Side-chain substitutions in a nanobody designed against acyl carrier protein

The target was an acyl carrier protein from Gammaproteobacteria, one of a family of small proteins that hold growing acyl chains. The site lay near its C-terminus, on helical segments and adjoining loops where hydrophobic side chains sat among charged ones. The binder was a nanobody of 126 residues. Every structure and binding outcome described here was computed, and none was measured.

Target sequence: MNSYEQSYQQTLQQLKEKLIELFELEEAELVADARLYQDLDIDSIDTVDLMVELKKHIGKDLSPKLFKDARTIDDVVKIIVEI

Starting nanobody: QVQLVESGGGLVQAGGSLRLSCAVSGRTGNFPTMGWFRQAPGKEREFVAGIALNGVTTYVADSAKGRFTISRDNAKNSVYLQMDSLKPEDTALYYCAASEAAGLRRVPEEGRYDYWGQGTQVTVSS

Here is the predicted structure of the unmutated complex.
């Protein structure tokens, strides 16, 4: 597993843990192409809460504006890895 | 105030090369997404290339693939478009654009971008 894929999987796992913790979602719902709003009922306010919690563990600037065009779990993970 | 200033345009013969530059000022830090668009006379503005903050993840429009390379230098807060094997149909006003949003979703769409430069003219003669 290369460095990018390792970072992706680590970030994905961290994101899933927070989604379960904050929004009481089930592991089975948290597939990469799951849409935050349409599939998981996560709105823009929820996204801010999520990014605040993730920042505590990831140590990157997770400003909500960075995620303005993210629609899926995969989108969020890719952004975090790229910044 | 944020400013994007393009340079490097000019007149070049078909088959030639040009390197466009876009200098960003008025912002602390780098924009997470930068892109190049172009508009030929009488046509709608079209996407040419985009680049993520990491300077590695890029998208290039089919019409430019293999000929144009987008790059960035985050220390200089600048973005570049290397244009090789130029054709007369590449003649256009080239715009630099910047977005506060990260990720490559919707990168080819004009609405994705928050700031635009004034453009630099590229003219390719046959």
């Amino acid at each position: 597993m290369n460095s990018y894929e390792q970072s992706y999987q680590q970030t994905l796992q961290q994101l899933k843990e927070k989604l379960i913790e904050l929004f009481e979602l089930e592991e089975a719902e948290l597939v990469a192409d799951a849409r935050l709003y349409q599939d998981l009922d996560i709105d823009s306010i929820d996204t801010v809460d999520l990014m605040v919690e993730l920042k505590k563990h990831i140590g990157k600037d997770l400003s909500p504006k960075l995620f303005k065009d993210a629609r899926t779990i995969d989108d969020v993970v890719k952004i975090i890895v790229e910044i | 105030q944020v400013q994007l200033v393009e340079s490097g345009g000019g007149l070049v013969q078909a088959g030639g090369s040009l390197r466009l530059s876009c200098a960003v000022s008025g912002r602390t830090g780098n924009f997470p997404t930068m892109g190049w668009f172009r508009q030929a006379p009488g046509k709608e503005r079209e996407f040419v290339a985009g680049i993520a903050l990491n300077g590695v993840t890029t998208y290039v429009a089919d019409s430019a693939k293999g000929r144009f390379t987008i790059s960035r230098d985050n220390a200089k807060n600048s973005v570049y478009l290397q244009m090789d094997s130029l054709k007369p149909e590449d003649t256009a006003l080239y715009y630099c654009a910047a977005s506060e949003a990260a990720g490559l979703r919707r990168v080819p769409e004009e609405g994705r971008y928050d700031y635009w430069g004034q453009g630099t003219q590229v003219t390719v003669s046959s």

Numbering is sequential along each chain and follows no antibody scheme. In the starting design, the first running best, CDR1 placed Pro32 on target Leu66, and CDR2 placed Leu53 on target Ile83. In CDR3, Ala102 rested on target Leu66 and Ile79 and shared a backbone hydrogen bond with Leu66. Salt bridges joined binder Glu100 to target Lys65, binder Arg105 to target Asp75, and binder Arg106 and Arg112 to target Asp69.

1. Carrying Ala101Thr, the binder was predicted to be greatly impaired relative to the running best. Ala101, in CDR3, had only grazed target Lys65, Leu66, Lys68 and Asp69, and the mutant could not be placed reliably. Such light contact may have marked a space too tight for a branched side chain.

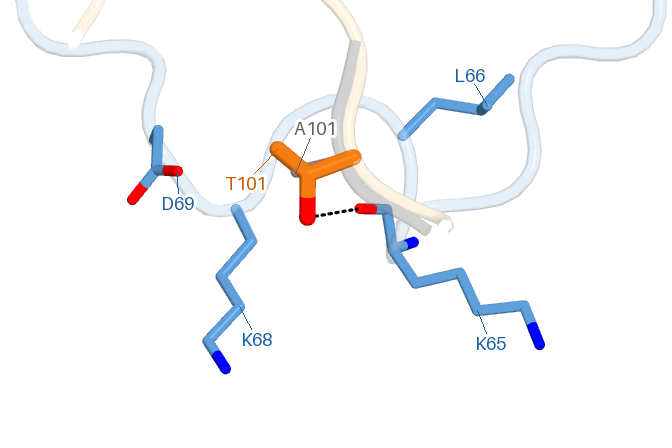
Ala101Thr beside target Lys65, Leu66, Lys68 and Asp69, with the old side chain gray, the new one orange and target residues blue. Each close-up shows one of several predicted models, with close polar atoms joined by dashes; the text counts only contacts that most of the models share.

2. Ala52Arg probably left the binder holding the target far less tightly, according to the prediction. This CDR2 alanine had lain just within reach of target Glu82. An arginine might in principle pair with that glutamate, but no dependable pose emerged, which suggested that its bulk could not be accommodated.

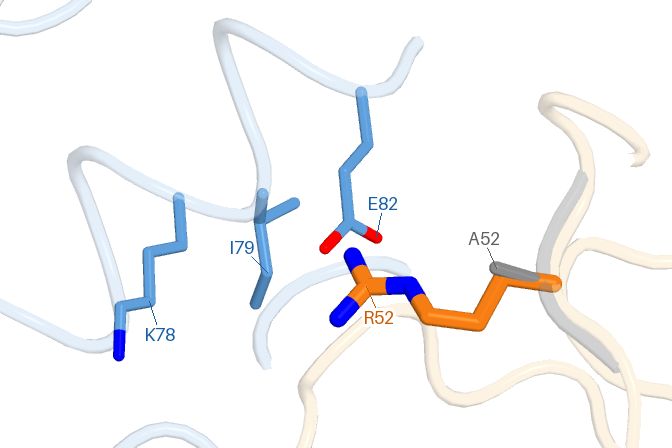
Ala52Arg laid onto the earlier design's pose, with target Lys78, Ile79 and Glu82.

3. Predicted affinity following Ala101Arg fell sharply from that of the running best. The alanine's light contacts around target Leu66 and Asp69 gave way to an uncertain pose. Arginine is much longer, and its charge may also have been unwelcome beside target Lys65 and Lys68.

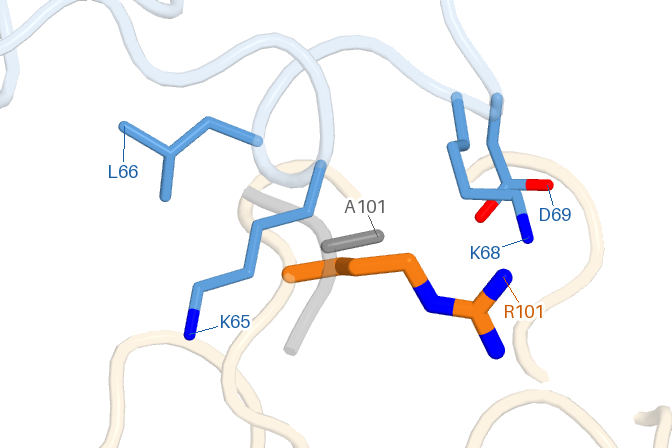
Ala101Arg with target Lys65, Leu66, Lys68 and Asp69.

4. Modelling of Ala101Thr with Arg112Lys, both in CDR3, indicated impaired binding. Arg112 had lain against target Asp69 in a salt bridge, but the mutant's contacts could not be assigned. The setback was smaller than with Ala101Thr alone, hinting that the lysine was not its cause, although both poses were uncertain.

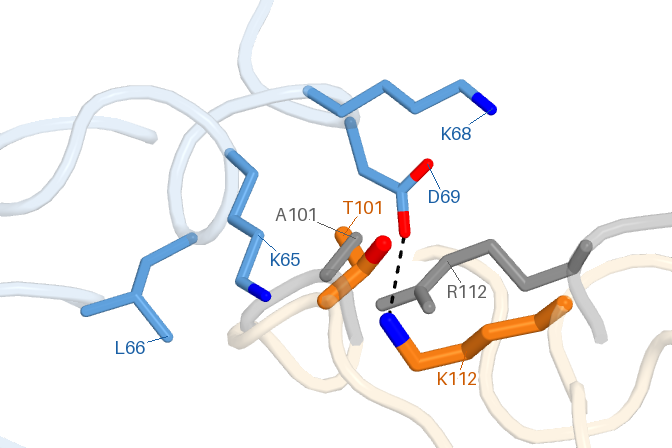
Ala101Thr and Arg112Lys with target Lys65, Leu66, Lys68 and Asp69.

5. Taken as a whole, the mutant with Asn54Val and Arg105Gln was expected to bind far less tightly than the running best. Asn54 in CDR2 had brushed target Glu82, while Arg105 in CDR3 had bridged to target Asp75, leaned on Arg71 and hydrogen-bonded to the Asp69 backbone. Valine lacks a polar side chain and glutamine cannot form a salt bridge, so either could have mattered. No trustworthy complex was obtained.

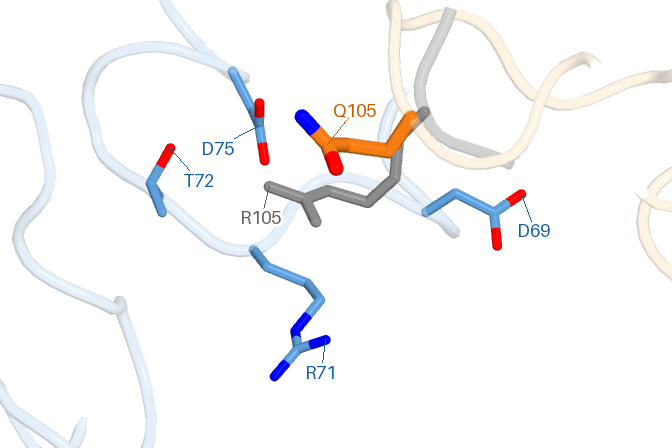
Arg105Gln laid onto the earlier design's pose, with target Asp69, Arg71, Thr72 and Asp75.

6. Carrying Arg105Phe and Glu109Asp in CDR3, the binder was improved in predicted binding and became the running best. Phe105 packed against target Asp69, Asp75 and Ile79, giving up the arginine's salt bridge but also its proximity to the like charge of target Arg71. Position 109 made no lasting contact before or after. Binder Ala52 gained packing on target Glu82, Asn54 a hydrogen bond to the target Val81 backbone, and Leu104 a backbone hydrogen bond to Glu82. Target Asp69 lost its bridge to Arg106 and its packing with Arg112, so the grip apparently shifted toward the target's C-terminus.

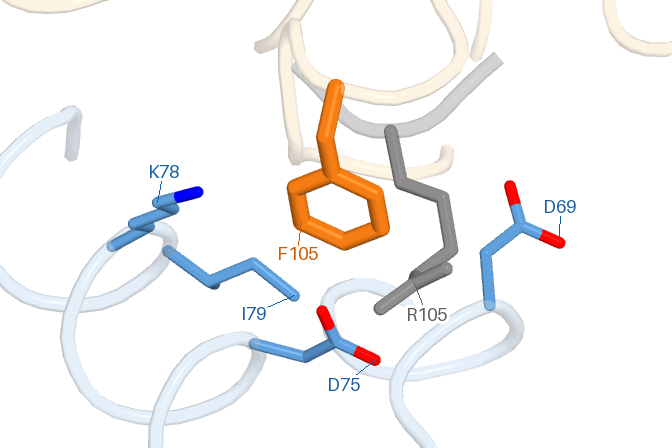
Arg105Phe, with the old binder laid onto the new pose, beside target Asp69, Asp75, Lys78 and Ile79.

7. Ala101Lys probably left the binder much less tightly bound, as modelled. The lysine packed on target Lys68 and Asp69, which alanine had only skimmed, but binder Phe105 lost its contact with Asp69. The longer side chain may have made its own contacts at the cost of the loop's overall fit.

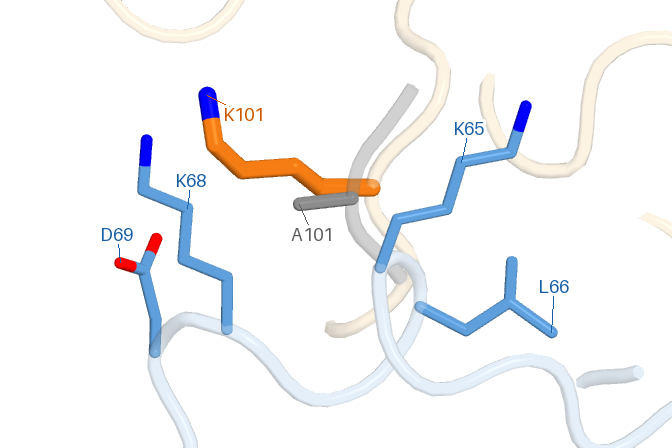
Ala101Lys with target Lys65, Leu66, Lys68 and Asp69.

8. Computed affinity following Thr57Asn and Ala102Ile decreased greatly. Thr57 in CDR2 had rested against target Glu82, and Ala102 had sat on target Leu66 and Ile79 with a backbone hydrogen bond to Leu66. The mutant had no well-defined placement. Isoleucine may have held the backbones apart, but its effect could not be separated from that of Asn57.

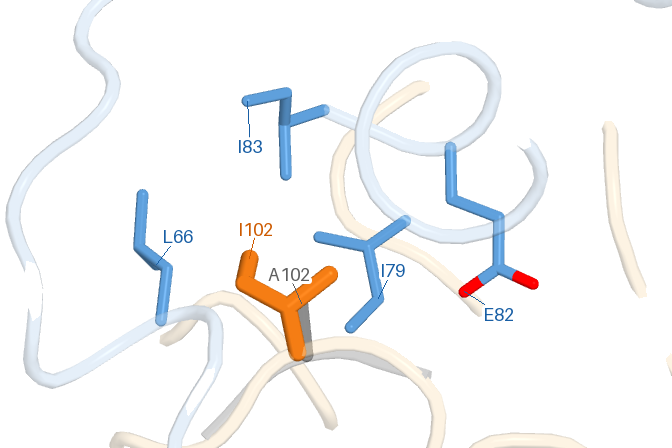
Ala102Ile laid onto the earlier design's pose, with target Leu66, Ile79, Glu82 and Ile83.

9. The model for Glu100Ser with Phe105Trp, both in CDR3, showed impaired binding. Serine lost the salt bridge to target Lys65 and kept only faint contact with Lys65 and Leu66. Tryptophan left the phenylalanine's seat on target Asp69, Asp75 and Ile79 and scarcely reached Glu82. Either loss could have accounted for the result.

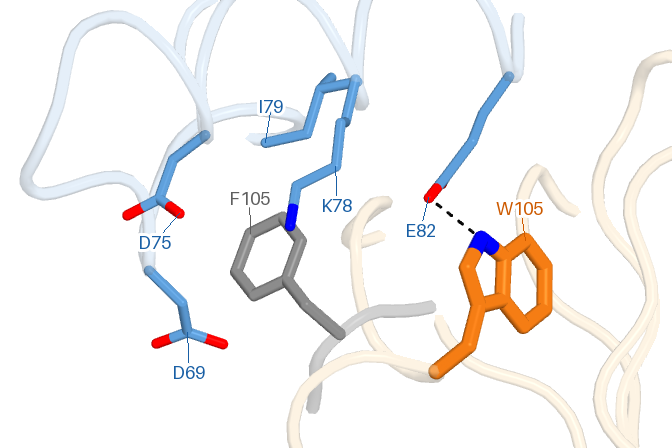
Phe105Trp with target Asp69, Asp75, Lys78, Ile79 and Glu82.

10. Taken alone, Leu53Thr was predicted to give looser binding than the running best. Leucine had packed on target Ile83, whereas the shorter threonine found no stable contact. Hydrogen bonds from binder Asn54 and Leu104 to the target's Val81–Glu82 stretch also disappeared. A new bridge from Arg106 to target Asp75 and packing of Arg112 on target Asp69 apparently did not compensate.

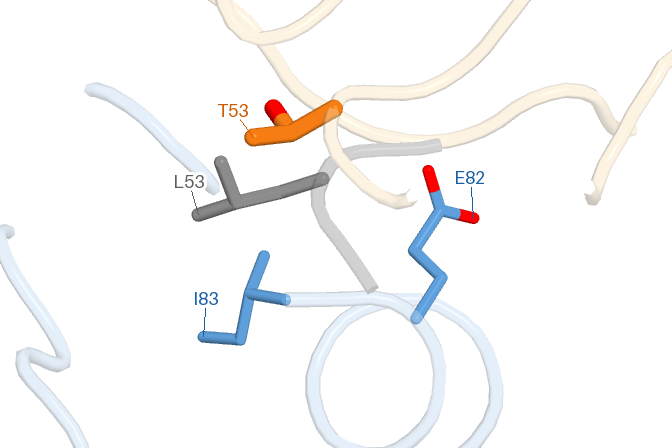
Leu53Thr with target Glu82 and Ile83.

11. Carrying the reversion Phe105Arg, the binder was impaired in computed binding. Arginine returned to target Arg71 and Asp75, and binder Arg106 regained its bridge to target Asp69, but Ala52 and Asn54 lost contacts at target Val81 and Glu82. Because Asp109 was retained, this mutant isolated position 105 and showed that the prediction preferred phenylalanine even at the expense of salt bridges.

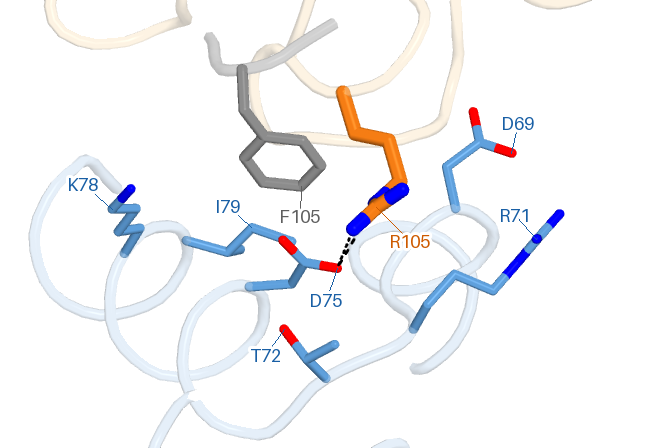
Phe105Arg with target Asp69, Arg71, Thr72, Asp75, Lys78 and Ile79.

12. Leu53Gln probably weakened the binder's hold, judging from the computed complex. Glutamine made only glancing contact with target Glu82 and Ile83, although binder Arg106 gained a hydrogen bond to the target Asp69 backbone. As with threonine, a polar side chain seemed a poor replacement for leucine against the hydrophobic Ile83.

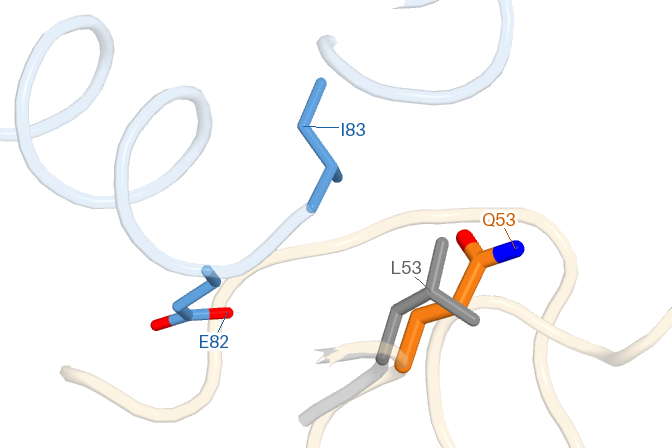
Leu53Gln with target Glu82 and Ile83.

13. Predicted affinity following Val107Ala increased greatly, and this mutant became the running best. Neither residue at this CDR3 position touched the target consistently, and binder Ala102 actually lost its packing on target Leu66. The contacts therefore did not explain the gain. A smaller side chain may have let the loop settle more favorably.

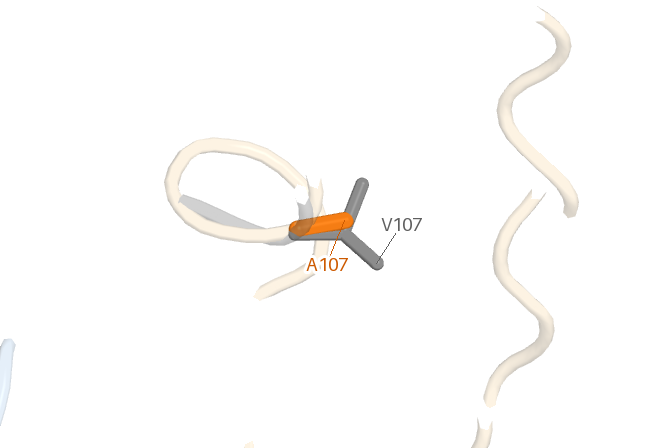
Val107Ala, with no target residue close enough to be drawn.

14. Modelling of Gly103Ala indicated severely impaired binding. The backbone of this CDR3 glycine had hydrogen-bonded to target Glu82, whereas alanine merely brushed target Asp69 and Ile79. Binder Leu104 also lost its packing on Glu82, while Ala101 and Ala102 settled against target Lys68 and Leu66, respectively. The loop may have needed glycine's small size or backbone freedom to engage the glutamate.

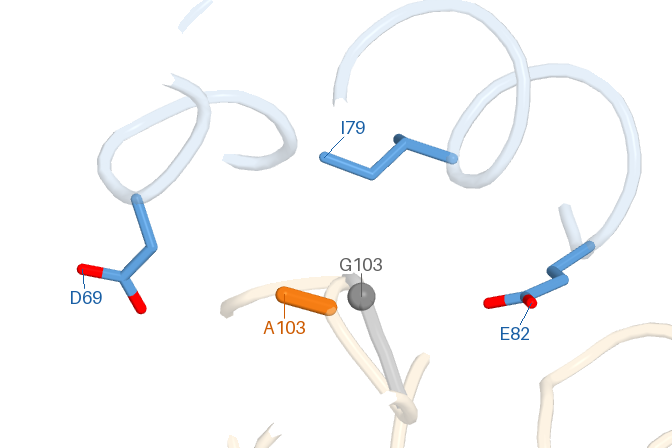
Gly103Ala with target Asp69, Ile79 and Glu82.

15. On its own, Phe105Tyr was expected to give far weaker binding than the running best. The phenyl ring had lain among target Asp69, Asp75, Lys78 and Ile79, and with tyrosine the binder's position became uncertain. The added hydroxyl may have crowded this seat or been buried without a suitable partner.

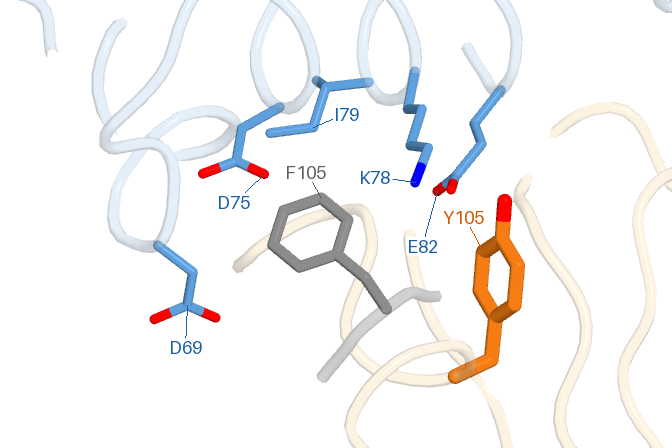
Phe105Tyr laid onto the earlier design's pose, with target Asp69, Asp75, Lys78, Ile79 and Glu82.

16. Carrying Ala52Pro in CDR2 and Leu104Arg in CDR3, the binder was predicted to be strongly impaired. Both original residues had packed on target Glu82, and Leu104 had also hydrogen-bonded to it through the backbone. Proline hardly reached it, and arginine instead bridged to target Asp69, close to the like charge of Lys68. Binder Thr57 and Gly103 lost their contacts with Glu82, while Arg106 paired with it and Phe105 moved there from Asp69. The interface seemed to have rearranged, though neither substitution could be singled out.

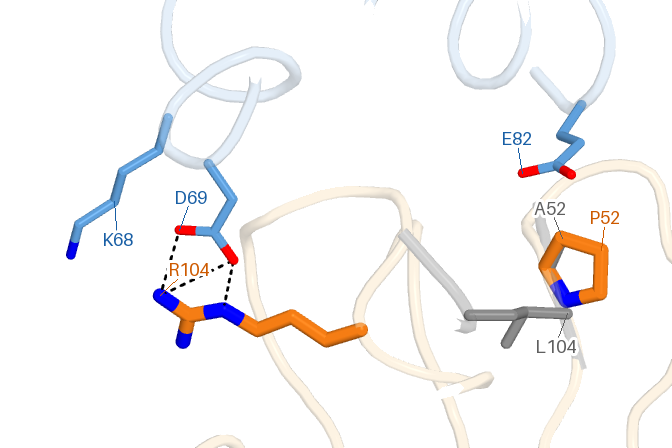
Leu104Arg and Ala52Pro, with the old binder laid onto the new pose, beside target Lys68, Asp69 and Glu82.

17. Computed affinity following Arg112Lys increased, and the substitution joined the running best. Lysine kept the salt bridge to target Asp69, so the contacts offered no clear reason for the preference. The same change had accompanied Ala101Thr in mutant 4, where its partner may have masked a benefit.

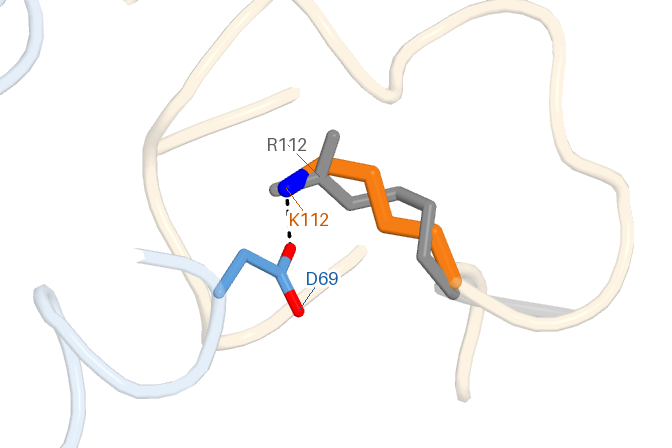
Arg112Lys with target Asp69.

18. The model for Leu53Phe showed essentially unaltered binding, and the running best kept its leucine. Phenylalanine packed on target Ile83 as leucine had. Set beside the threonine and glutamine mutants, this suggested that a sizeable hydrophobic group mattered more here than its exact shape.

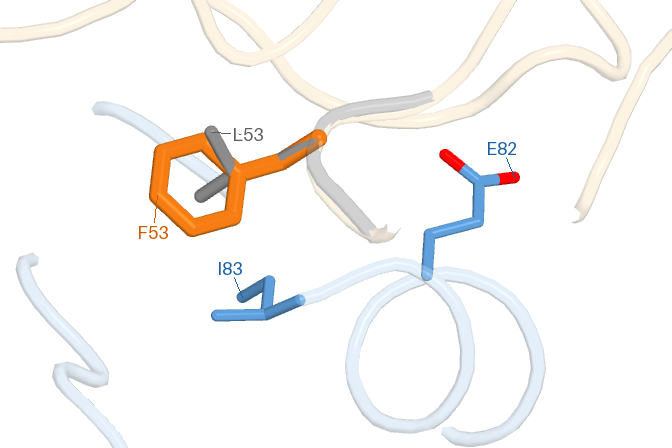
Leu53Phe with target Glu82 and Ile83.

19. Taken alone, Ala101Leu was predicted to leave binding much weaker than in the running best. Leucine pressed against target Lys68, which alanine had only grazed, but binder Glu100 lost its bridge to target Lys65 and Phe105 its packing on target Asp69. Polar, charged and hydrophobic replacements had all fared badly at position 101, pointing to size as the shared problem.

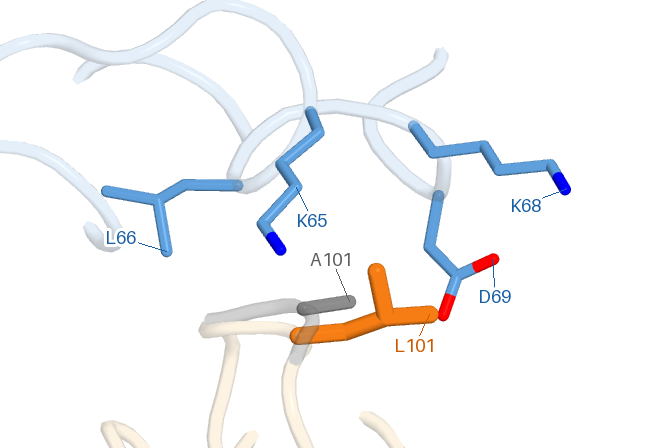
Ala101Leu with target Lys65, Leu66, Lys68 and Asp69.

The best design overall was mutant 17, which carried Arg105Phe, Val107Ala, Glu109Asp and Arg112Lys. It was predicted to bind far better than the starting nanobody, and its interface was modelled with confidence.

Final nanobody: QVQLVESGGGLVQAGGSLRLSCAVSGRTGNFPTMGWFRQAPGKEREFVAGIALNGVTTYVADSAKGRFTISRDNAKNSVYLQMDSLKPEDTALYYCAASEAAGLFRAPDEGKYDYWGQGTQVTVSS

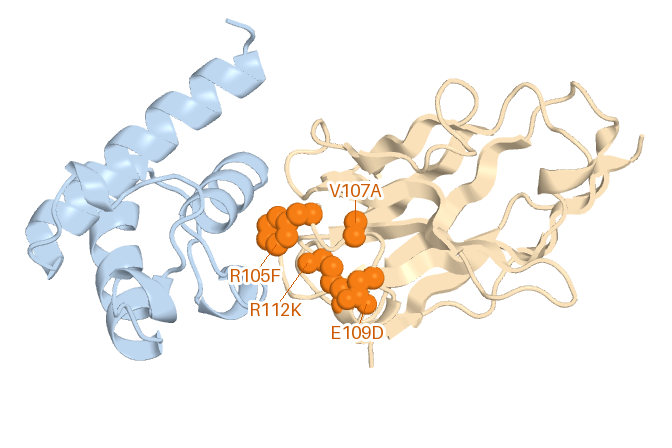
The whole final complex, with the target pale blue, the binder pale orange and the side chains that differ from the start as orange spheres.

Against this target, the predictions favored a closely fitting CDR3 with small residues at positions 101 to 103. Ala102 rested on target Ile79 and paired with the Leu66 backbone, while the backbones of Gly103 and Leu104 hydrogen-bonded to target Glu82. At position 105 they favored a plain phenyl ring, seated among target Asp69, Asp75, Lys78 and Ile79. In CDR2, Ala52, Asn54 and Thr57 gathered around target Glu82, and a hydrophobic residue at 53, leucine or phenylalanine, covered target Ile83. Complementary charges completed the interface, with Glu100 facing target Lys65, and Arg106 and Lys112 facing target Asp69. Away from direct contact, alanine was strongly preferred to valine at 107, while the contribution of Asp109 was never isolated.

The predictions disfavored every enlargement tried at binder positions 52 and 101 to 103, although Ala52Pro and Ala102Ile were tested only alongside other substitutions. They also disfavored polar residues at 53 and tyrosine or arginine at 105. In general, they favored preserving the close fit around target Ile79, Glu82 and Ile83 over gaining salt bridges at its expense.